The target is an antitoxin VbhA domain-containing protein from Paenibacillus, possibly a single domain of it. Its binding site joins an extended loop to a helical surface bearing acidic and hydrophobic side chains.

Target sequence: MAVKKTLKTEARSISAPRYALDELETHAKELFEVRAEVLAGAMYGADGELFTVTEVKERIQQFMKAKVD

Starting antibody Fv: VH: QVQLVQSGAEVKKPGASVKVSCRASGYTSSSLSISWVRQAPGQGLEWMGWINSYDGDADYSQKLQGRVTMTTDTSTNTVYMELRTLQSDDTAVYYCARSLLFPDGNNLINLIYVWGQGTTVTVSS VL: DVVMTQSPLSLPVTLGQPASISCRSSQSLVSGSGNNYLNWFQQGPGQSPRRLIYKASNRDSGVPDRFSGSGSGTDFTLKISRVEAEDVGVYYCMQGLQIPPTFGGGTKVEIK

In silico complex, binder last:
């Protein structure tokens, strides 16, 4: 179940857009500054089918921290 | 590879409406995120709005607010743009484009990267 | 809205020679994370736009290395190191930092 998040810009408020992982992977370098295989590793076993860019960024950070530990 | 295929050219009279379709292919997912951009003859590009198919949220340019509606049909990977109360200065090529919308600090980034072939809409009295 | 100003409006170029296109924004295009959200598009005759450059200096997939982007803040440049016949068309800069995204007026590149 995806939690609806609200974005606010210049007096606008919209729900955070959600994207399929395959679309986000196509843009891994542009969006997250990682190679697609890092994104795939970070998202392995993630619950759900659609994600916000922020959710993916958070999982990448967690994934990179875990590999250091 | 992602491709966006739009419906064919339209000729309309002032006061009418037009509904342009844009079908995505090449993704295995049913999600769609699409901006609409128009280009009047001999002119530059003007953003009209964006739609996210997940929950149907759309954001429209202030200039067109109240005249434009964007909708989705996820079963066919298709989005629609309807522009109402057409006038002659609405004559343009209408493009759909793949768009990602995301935050970066205090800014909301709009990433436009793949464009449909365009749909010519002519409004003449 | 952020105003995007391109120069020149028309750019006749001899085949094999360099071309340079300027884009200036009315506000900084630097995000809170330090990214410059300036994009360059190419629109060939009778064609839809094609993205060439994202984040000011990154070539999109499949874009020849004769295209390069540079600049930051409010001043940006697109360069073509050696113009080829297939490069004719109108080039647009676009800012994606603030809604609405806005485009420059275009620069028509043509072979003389």
């Amino acid at each position: 179940m995806a939690v609806k998040k609200t974005l606010k810009t210049e007096a606008r408020s919209i729900s955070a857009p959600r994207y399929a992982l395959d679309e986000l992977e196509t843009h891994a370098k542009e969006l997250f500054e990682v190679r697609a295989e890092v994104l795939a590793g970070a998202m392995y076993g993630a619950d759900g089918e659609l994600f916000t860019v922020t959710e993916v960024k958070e999982r990448i950070q967690q994934f990179m921290k875990a590999k250091v530990d | 590879q992602v491709q966006l295929v739009q419906s064919g050219a339209e000729v309309k009279k002032p006061g009418a409406s037009v509904k342009v379709s844009c079908r995505a292919s090449g993704y295995t997912s049913s999600s769609l995120s699409i901006s609409w951009v128009r280009q009047a003859p001999g002119q530059g590009l003007e953003w009209m709005g964006w739609i996210n198919s997940y929950d149907g949220d759309a954001d429209y340019s202030q200039k067109l607010q109240g005249r434009v509606t964007m909708t989705t049909d996820t079963s066919t990977n298709t989005v629609y743009m309807e522009l109402r109360t057409l006038q002659s200065d609405d004559t343009a090529v209408y493009y759909c484009a793949r768009s990602l919308l995301f935050p970066d600090g205090n800014n909301l980034i709009n990433l436009i990267y793949v464009w449909g072939q365009g749909t010519t809409v002519t409004v003449s009295s | 809205d952020v105003v995007m100003t391109q120069s020149p409006l028309s750019l006749p170029v001899t085949l094999g020679q360099p071309a340079s296109i300027s884009c200036r924004s009315s506000q900084s295009l630097v995000s809170g994370s330090g990214n410059n959200y300036l994009n360059w598009f190419q629109q060939g005759p009778g064609q839809s736009p094609r993205r060439l450059i994202y984040k000011a200096s990154n070539r999109d997939s499949g874009v020849p290395d004769r295209f390069s982007g540079s600049g930051s803040g409010t001043d940006f440049t697109l360069k073509i190191s050696r113009v080829e016949a297939e490069d004719v068309g109108v080039y647009y800069c676009m800012q994606g930092l603030q809604i609405p995204p806005t485009f420059g007026g275009g620069t028509k590149v043509e072979i003389k």

Numbering is sequential along each chain. H: and L: mark the antibody's heavy and light chains, and unprefixed residues belong to the target. All structures and outcomes come from a prediction model and may not reflect real binding.

## Step 1: H:Ser33Leu + H:Tyr54Phe + H:Leu111Lys

The predicted outcome is a loss of binding relative to the starting design. H:Lys111 adds a salt bridge to Glu30 and a hydrogen bond to His27, and H:Leu33 moves from Tyr19 to Pro17. However, H:Phe54 leaves Arg18 and Leu50, and CDR-H1 loses its hold on Asp22 and Glu23, which may outweigh the new charge pair.

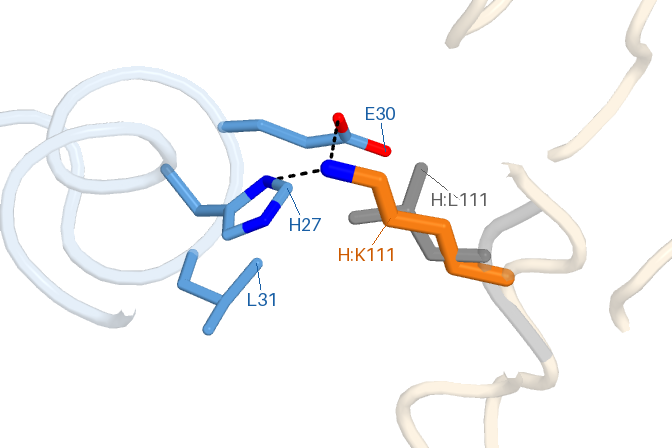
H:Leu111Lys near His27, Glu30 and Leu31, with the old side chain gray, the new one orange and target residues blue. The close-ups each come from a single predicted structure, whose polar contacts are dashed; the text counts only contacts that most of the models share.

## Step 2: H:Asn52Asp + L:Tyr54Gly

As a result of these edits, predicted affinity holds, and the starting design remains the current lead. H:Asp52 still rests against Pro17. Glycine gives up most of the tyrosine's contact with Glu30, but L:Lys55 moves against that residue in a shifted pose, perhaps compensating.

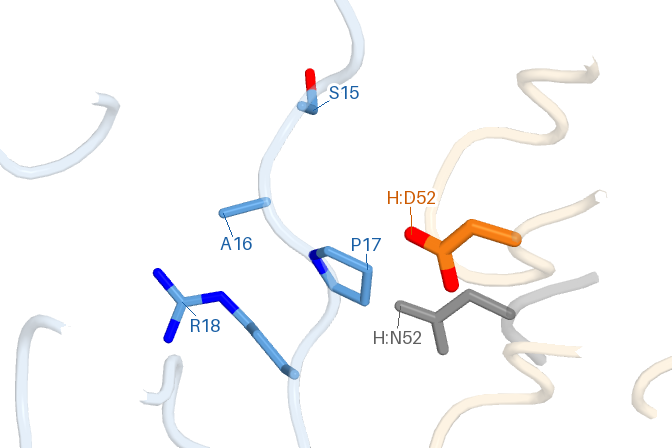
H:Asn52Asp beside Ser15, Ala16, Pro17 and Arg18.

## Step 3: H:Asn52Glu + H:Leu108Lys

In modelled binding, this pair is neither a gain nor a loss. H:Glu52 leaves Pro17, H:Lys108 leaves Leu7 and Thr9, and H:Asp55 loses its hydrogen bond to Ser15, suggesting that these contacts contribute little.

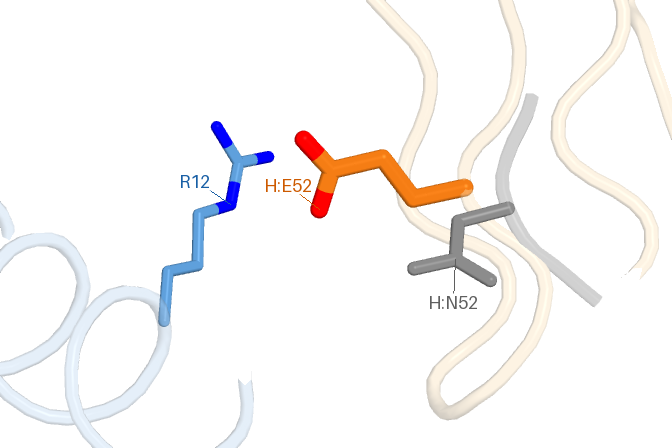
H:Asn52Glu and Arg12, with the old binder superimposed on the new pose.

## Step 4: H:Ser31Ala

The outcome is a predicted gain in binding, and this design becomes the current lead. Both serine and alanine lie against Leu50 from CDR-H1. Removing the hydroxyl plausibly gives that hydrophobic side chain a better-matched neighbour.

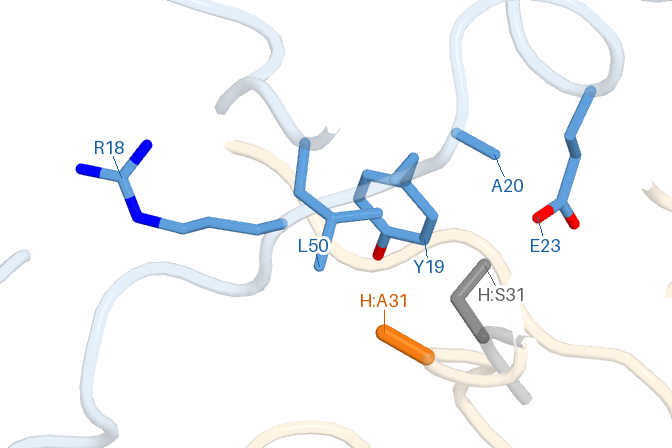
H:Ser31Ala among Arg18, Tyr19, Ala20 and Leu50.

## Step 5: H:Asp57Glu

With this edit, expected affinity decreases. The CDR-H2 aspartate forms a salt bridge with Arg12 and a hydrogen bond to the Ser15 backbone. Glutamate, one methylene longer, instead pairs with Lys4 in a shifted pose, apparently a poor exchange in this setting.

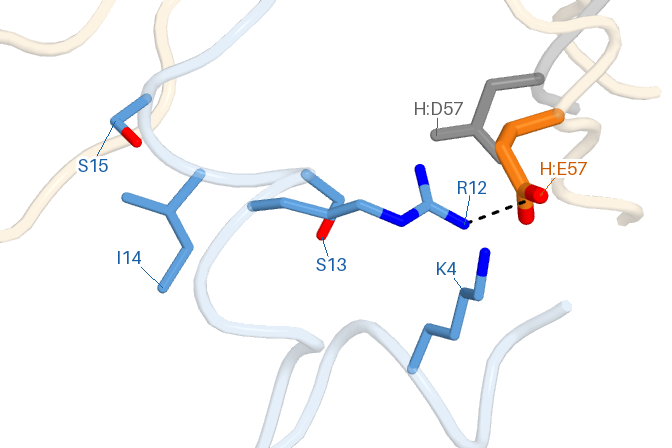
H:Asp57Glu with Lys4, Arg12 and Ser15.

## Step 6: H:Ser33Ala + H:Tyr113Phe

In predicted binding, this is a step backward from the current lead. Position H:33 only grazes Tyr19 before and after. H:Phe113 keeps a ring against His27 but lacks the hydroxyl that bonded to Glu23, the likelier source of the loss.

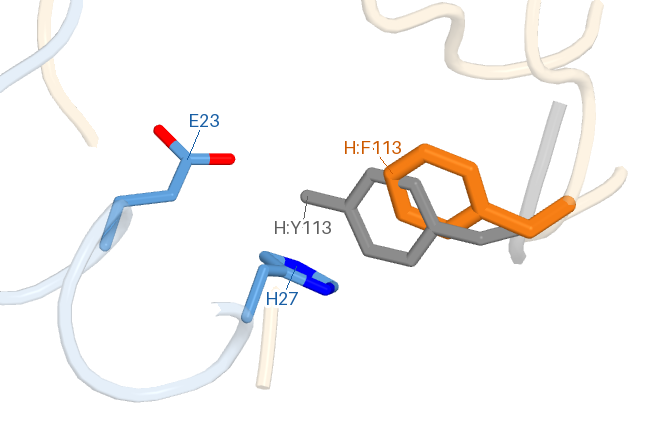
H:Tyr113Phe beside Glu23 and His27.

## Step 7: H:Asp57Glu + H:Leu101Phe + H:Leu108Met + L:Gln98Asp

The computed outcome is a loss of binding. H:Glu57 bonds to Ser15 but gives up the Arg12 salt bridge. H:Phe101 keeps Pro17 and the backbone bond to Tyr19, yet it and H:Met108 both lose Ile14, leaving the target loop less covered. L:98 has no lasting target contact in either form.

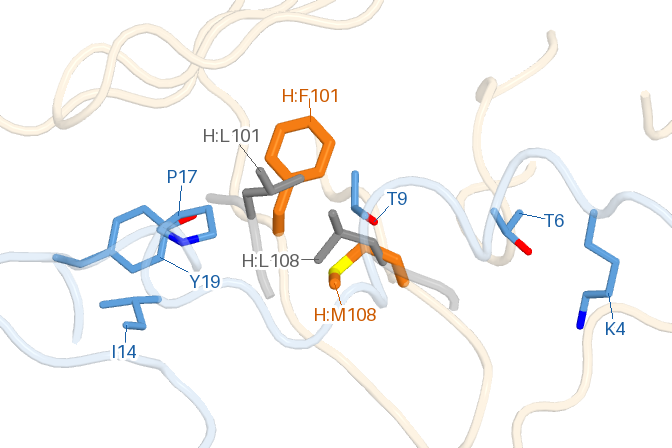
H:Leu101Phe and H:Leu108Met near Ile14, Pro17 and Tyr19.

## Step 8: H:Tyr27Leu + H:Asp55Glu + H:Leu100Ile

After these edits, predicted affinity holds, and the current lead stays. H:Ile100 fits against Tyr19, Glu23, His27 and Leu31 as its isomer did. H:Leu27 largely withdraws from Asp22 and Glu23, and H:Glu55 touches Ser15 without the former hydrogen bond, at no evident net cost.

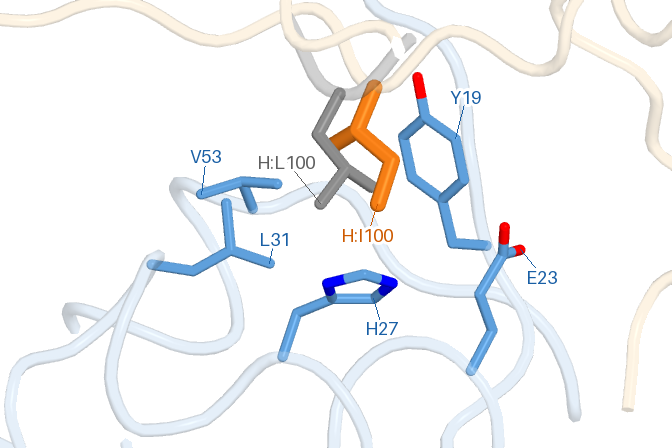
H:Leu100Ile among Tyr19, Glu23, His27 and Leu31.

## Step 9: H:Ser33Val + H:Asp57Glu + H:Asn106Asp + H:Leu111Gln

In modelled binding, this set improves on the current lead and replaces it. H:Val33 brings a nonpolar surface to Pro17, while H:Gln111 turns a nonpolar contact with Glu30 into a hydrogen bond. H:Glu57 trades Arg12 for a close fit along Ile14 and Ser15, and H:106 stays out of contact. No edit can be credited alone, although the loss in step 5 suggests that H:Glu57 depends on its companions or is carried by them.

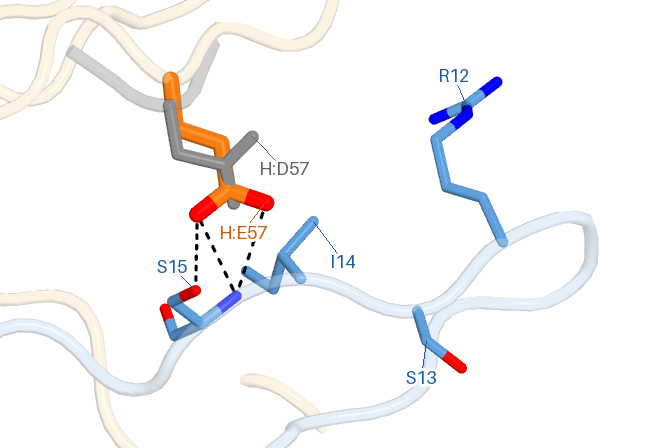
H:Asp57Glu alongside Arg12, Ser13, Ile14 and Ser15.

## Step 10: H:Ala31Gly + H:Glu57Gln + H:Ser99Asn + H:Leu101Ala

The predicted outcome is no real change in binding. H:Gly31 makes no lasting contact, H:Gln57 loses the hydrogen bonds to Ser15, and H:Ala101 no longer reaches Pro17. The backbone bond from H:101 to Tyr19 survives, and H:Asn99 adds its own, which may offset the losses as the pose shifts.

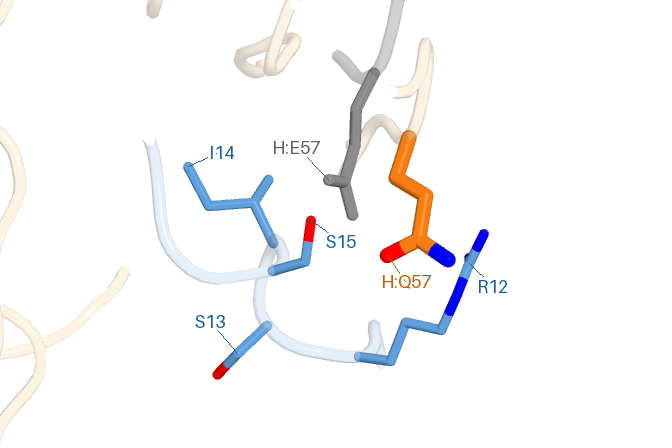
H:Glu57Gln near Ser13, Ile14 and Ser15.

## Step 11: H:Leu101Lys

As a result of this edit, computed affinity decreases. Lysine preserves the Pro17 contact and the backbone bond to Tyr19, but H:Trp50 loses Ile14 and H:Glu57 loses the Ser15 backbone. A charge in this largely nonpolar spot may unsettle the neighbouring contacts.

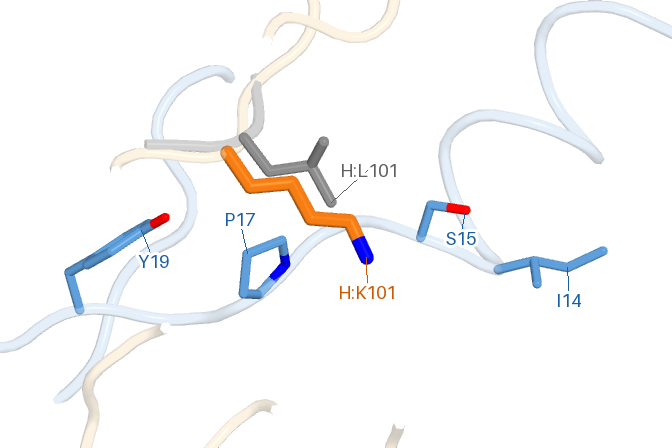
H:Leu101Lys with Ile14, Ser15, Pro17 and Tyr19.

## Step 12: H:Ser29Gly + H:Pro103Tyr + L:Asn35Asp

In expected binding, the design is level with the current lead and is not kept. H:Tyr103 exchanges Leu7 for Ala16 and a hydrogen bond to the Ile14 backbone. Any benefit may be cancelled by L:Asp35, which puts a like charge near Glu33, and by the lost bond between H:Gln111 and Glu30. H:29 stays clear of the target.

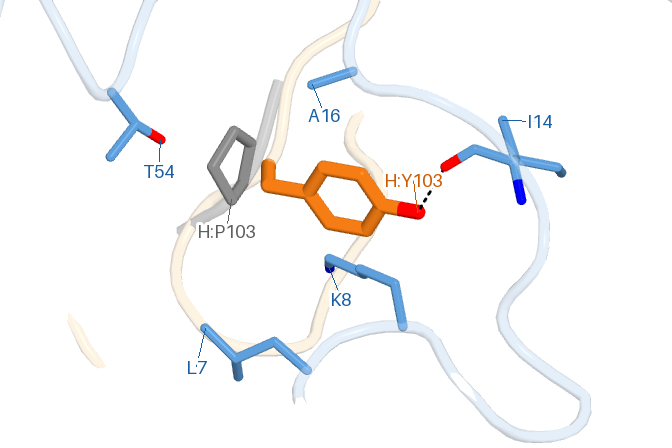
H:Pro103Tyr with Leu7, Ile14 and Ala16.

## Step 13: H:Leu100Ile + H:Pro103Lys

The outcome is a large predicted loss of binding. H:Ile100 retains His27 and Leu31 and adds Tyr19, whereas H:Lys103 leaves Leu7 and only brushes Ser13 and Ile14. The pose shifts, and CDR-H2 loosens from Ile14 and Ser15. Since H:Ile100 was tolerated in step 8, the lysine is the likelier cause.

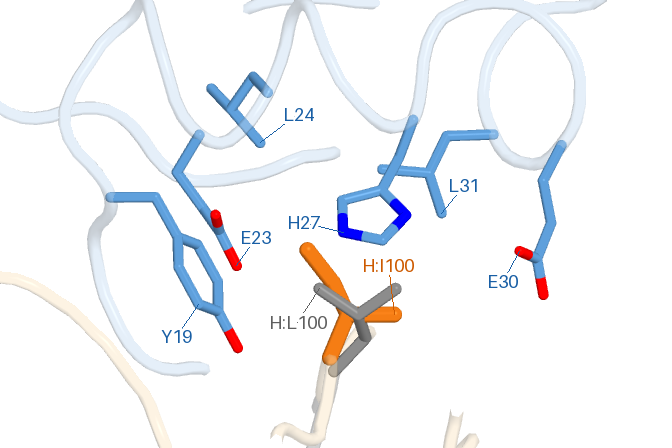
H:Leu100Ile among Tyr19, Glu23, His27 and Leu31.

## Step 14: H:Tyr113Lys

With this edit, modelled affinity decreases. Tyrosine lies against His27 and hydrogen-bonds to it and Glu23. Lysine scarcely reaches His27 and forms no salt bridge with Glu23, and the pose moves. Together with step 6, this suggests that the position needs both ring and hydroxyl.

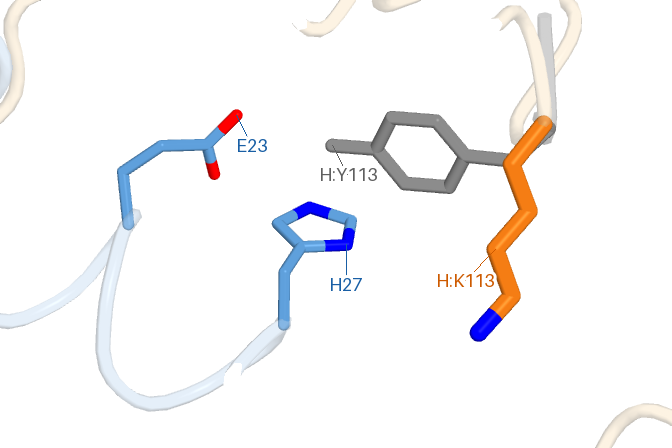
H:Tyr113Lys beside Glu23 and His27.

## Step 15: H:Tyr54His + H:Asp59Ala + L:Tyr54Lys

In predicted binding, this is a large step backward. H:His54 still meets Leu50 and L:Lys54 still meets Glu30, but H:Ala59 cannot keep the salt bridge to Arg12. That loss is a plausible cause, though not an isolated one, and CDR-H3 also leaves Leu7 in the altered pose.

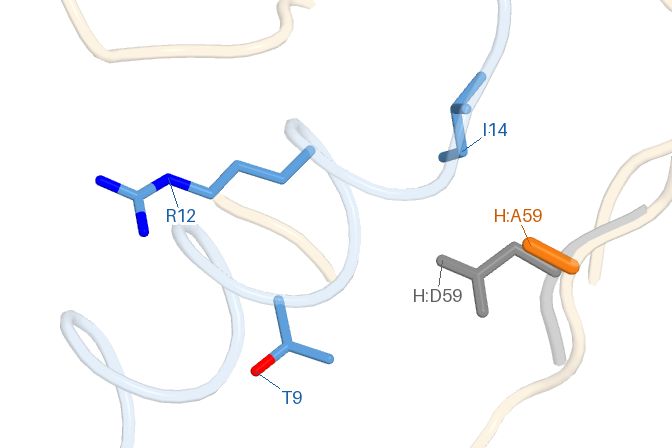
H:Asp59Ala near Thr9, Arg12 and Ile14.

## Step 16: H:Thr28Ser + L:Ile99Gln

The computed outcome is a gain in binding, and both edits enter the current lead. Neither position touches the target consistently before or after, so the contacts do not explain the gain.

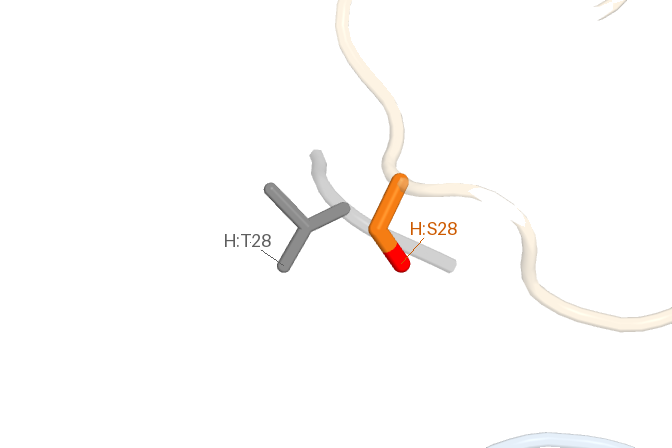
H:Thr28Ser, with no target residue close enough to be drawn.

## Step 17: H:Leu32Phe + H:Glu57Asp + L:Pro101Val

As a result of these edits, predicted affinity increases, and the design becomes the current lead. The restored H:Asp57 gives up Ile14 and Ser15 for the salt bridge to Arg12. H:Phe32 and L:Val101 make no lasting target contact, but H:Tyr27 now lies against Glu23 and Thr26, and the H:Ser28 backbone bonds to Asp22. The charge pair and a better-seated CDR-H1 may both contribute.

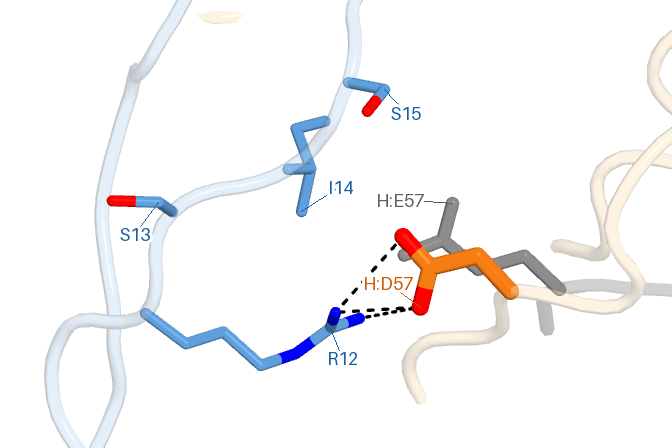
H:Glu57Asp alongside Arg12, Ser13, Ile14 and Ser15.

## Step 18: H:Ser29Gly + H:Asp55Asn + H:Ser99Thr + H:Leu108Met

In modelled binding, this set is neither a gain nor a loss, and the current lead stays. H:29, H:55 and H:99 had only marginal contacts to change. H:Met108 loses Ile14 and H:Ala58 loses its backbone bond to Arg12, perhaps balanced by a new hydrogen bond from H:Tyr27 to Thr26.

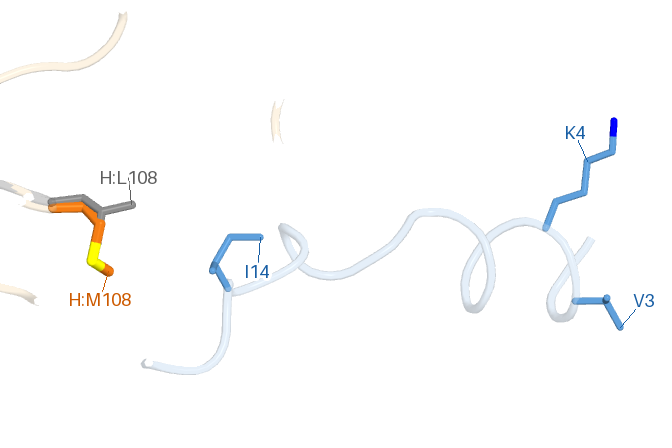
H:Leu108Met with Val3, Lys4 and Ile14.

## What the target asks of a binder

The best design is that of step 17, predicted to bind far better than the start through a confidently modelled interface. It carries H:Thr28Ser + H:Ser31Ala + H:Leu32Phe + H:Ser33Val + H:Asn106Asp + H:Leu111Gln + L:Ile99Gln + L:Pro101Val.

Final sequence: VH: QVQLVQSGAEVKKPGASVKVSCRASGYSSSAFVISWVRQAPGQGLEWMGWINSYDGDADYSQKLQGRVTMTTDTSTNTVYMELRTLQSDDTAVYYCARSLLFPDGDNLINQIYVWGQGTTVTVSS VL: DVVMTQSPLSLPVTLGQPASISCRSSQSLVSGSGNNYLNWFQQGPGQSPRRLIYKASNRDSGVPDRFSGSGSGTDFTLKISRVEAEDVGVYYCMQGLQQPVTFGGGTKVEIK

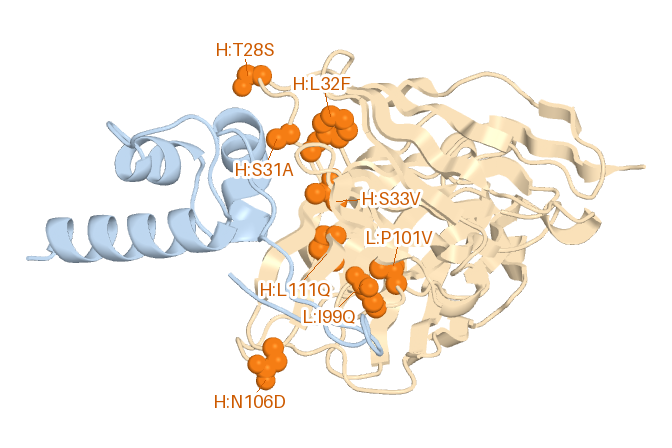
The final complex, with the target pale blue, the binder pale orange and side chains that differ from the start as orange spheres.

The predictions favor a nonpolar centre: H:Leu100 and H:Phe102 over Leu31, H:Leu101 and H:Val33 against Pro17, and a small H:Ala31 beside Leu50, with a backbone bond from H:101 to Tyr19. Around it, they favor matched polar partners. Arg12 takes a short acid at H:57, Glu23 takes H:Arg98 and the hydroxyl of H:Tyr113, and Asp22 takes H:Ser28. Glu30 and Glu33 are met by H:Gln111, L:Arg51 and L:Lys55.

The predictions disfavor lysine at H:101 or H:113 and, less certainly because other edits came with them, lysine at H:103, phenylalanine at H:113 and removal of the acid at H:59.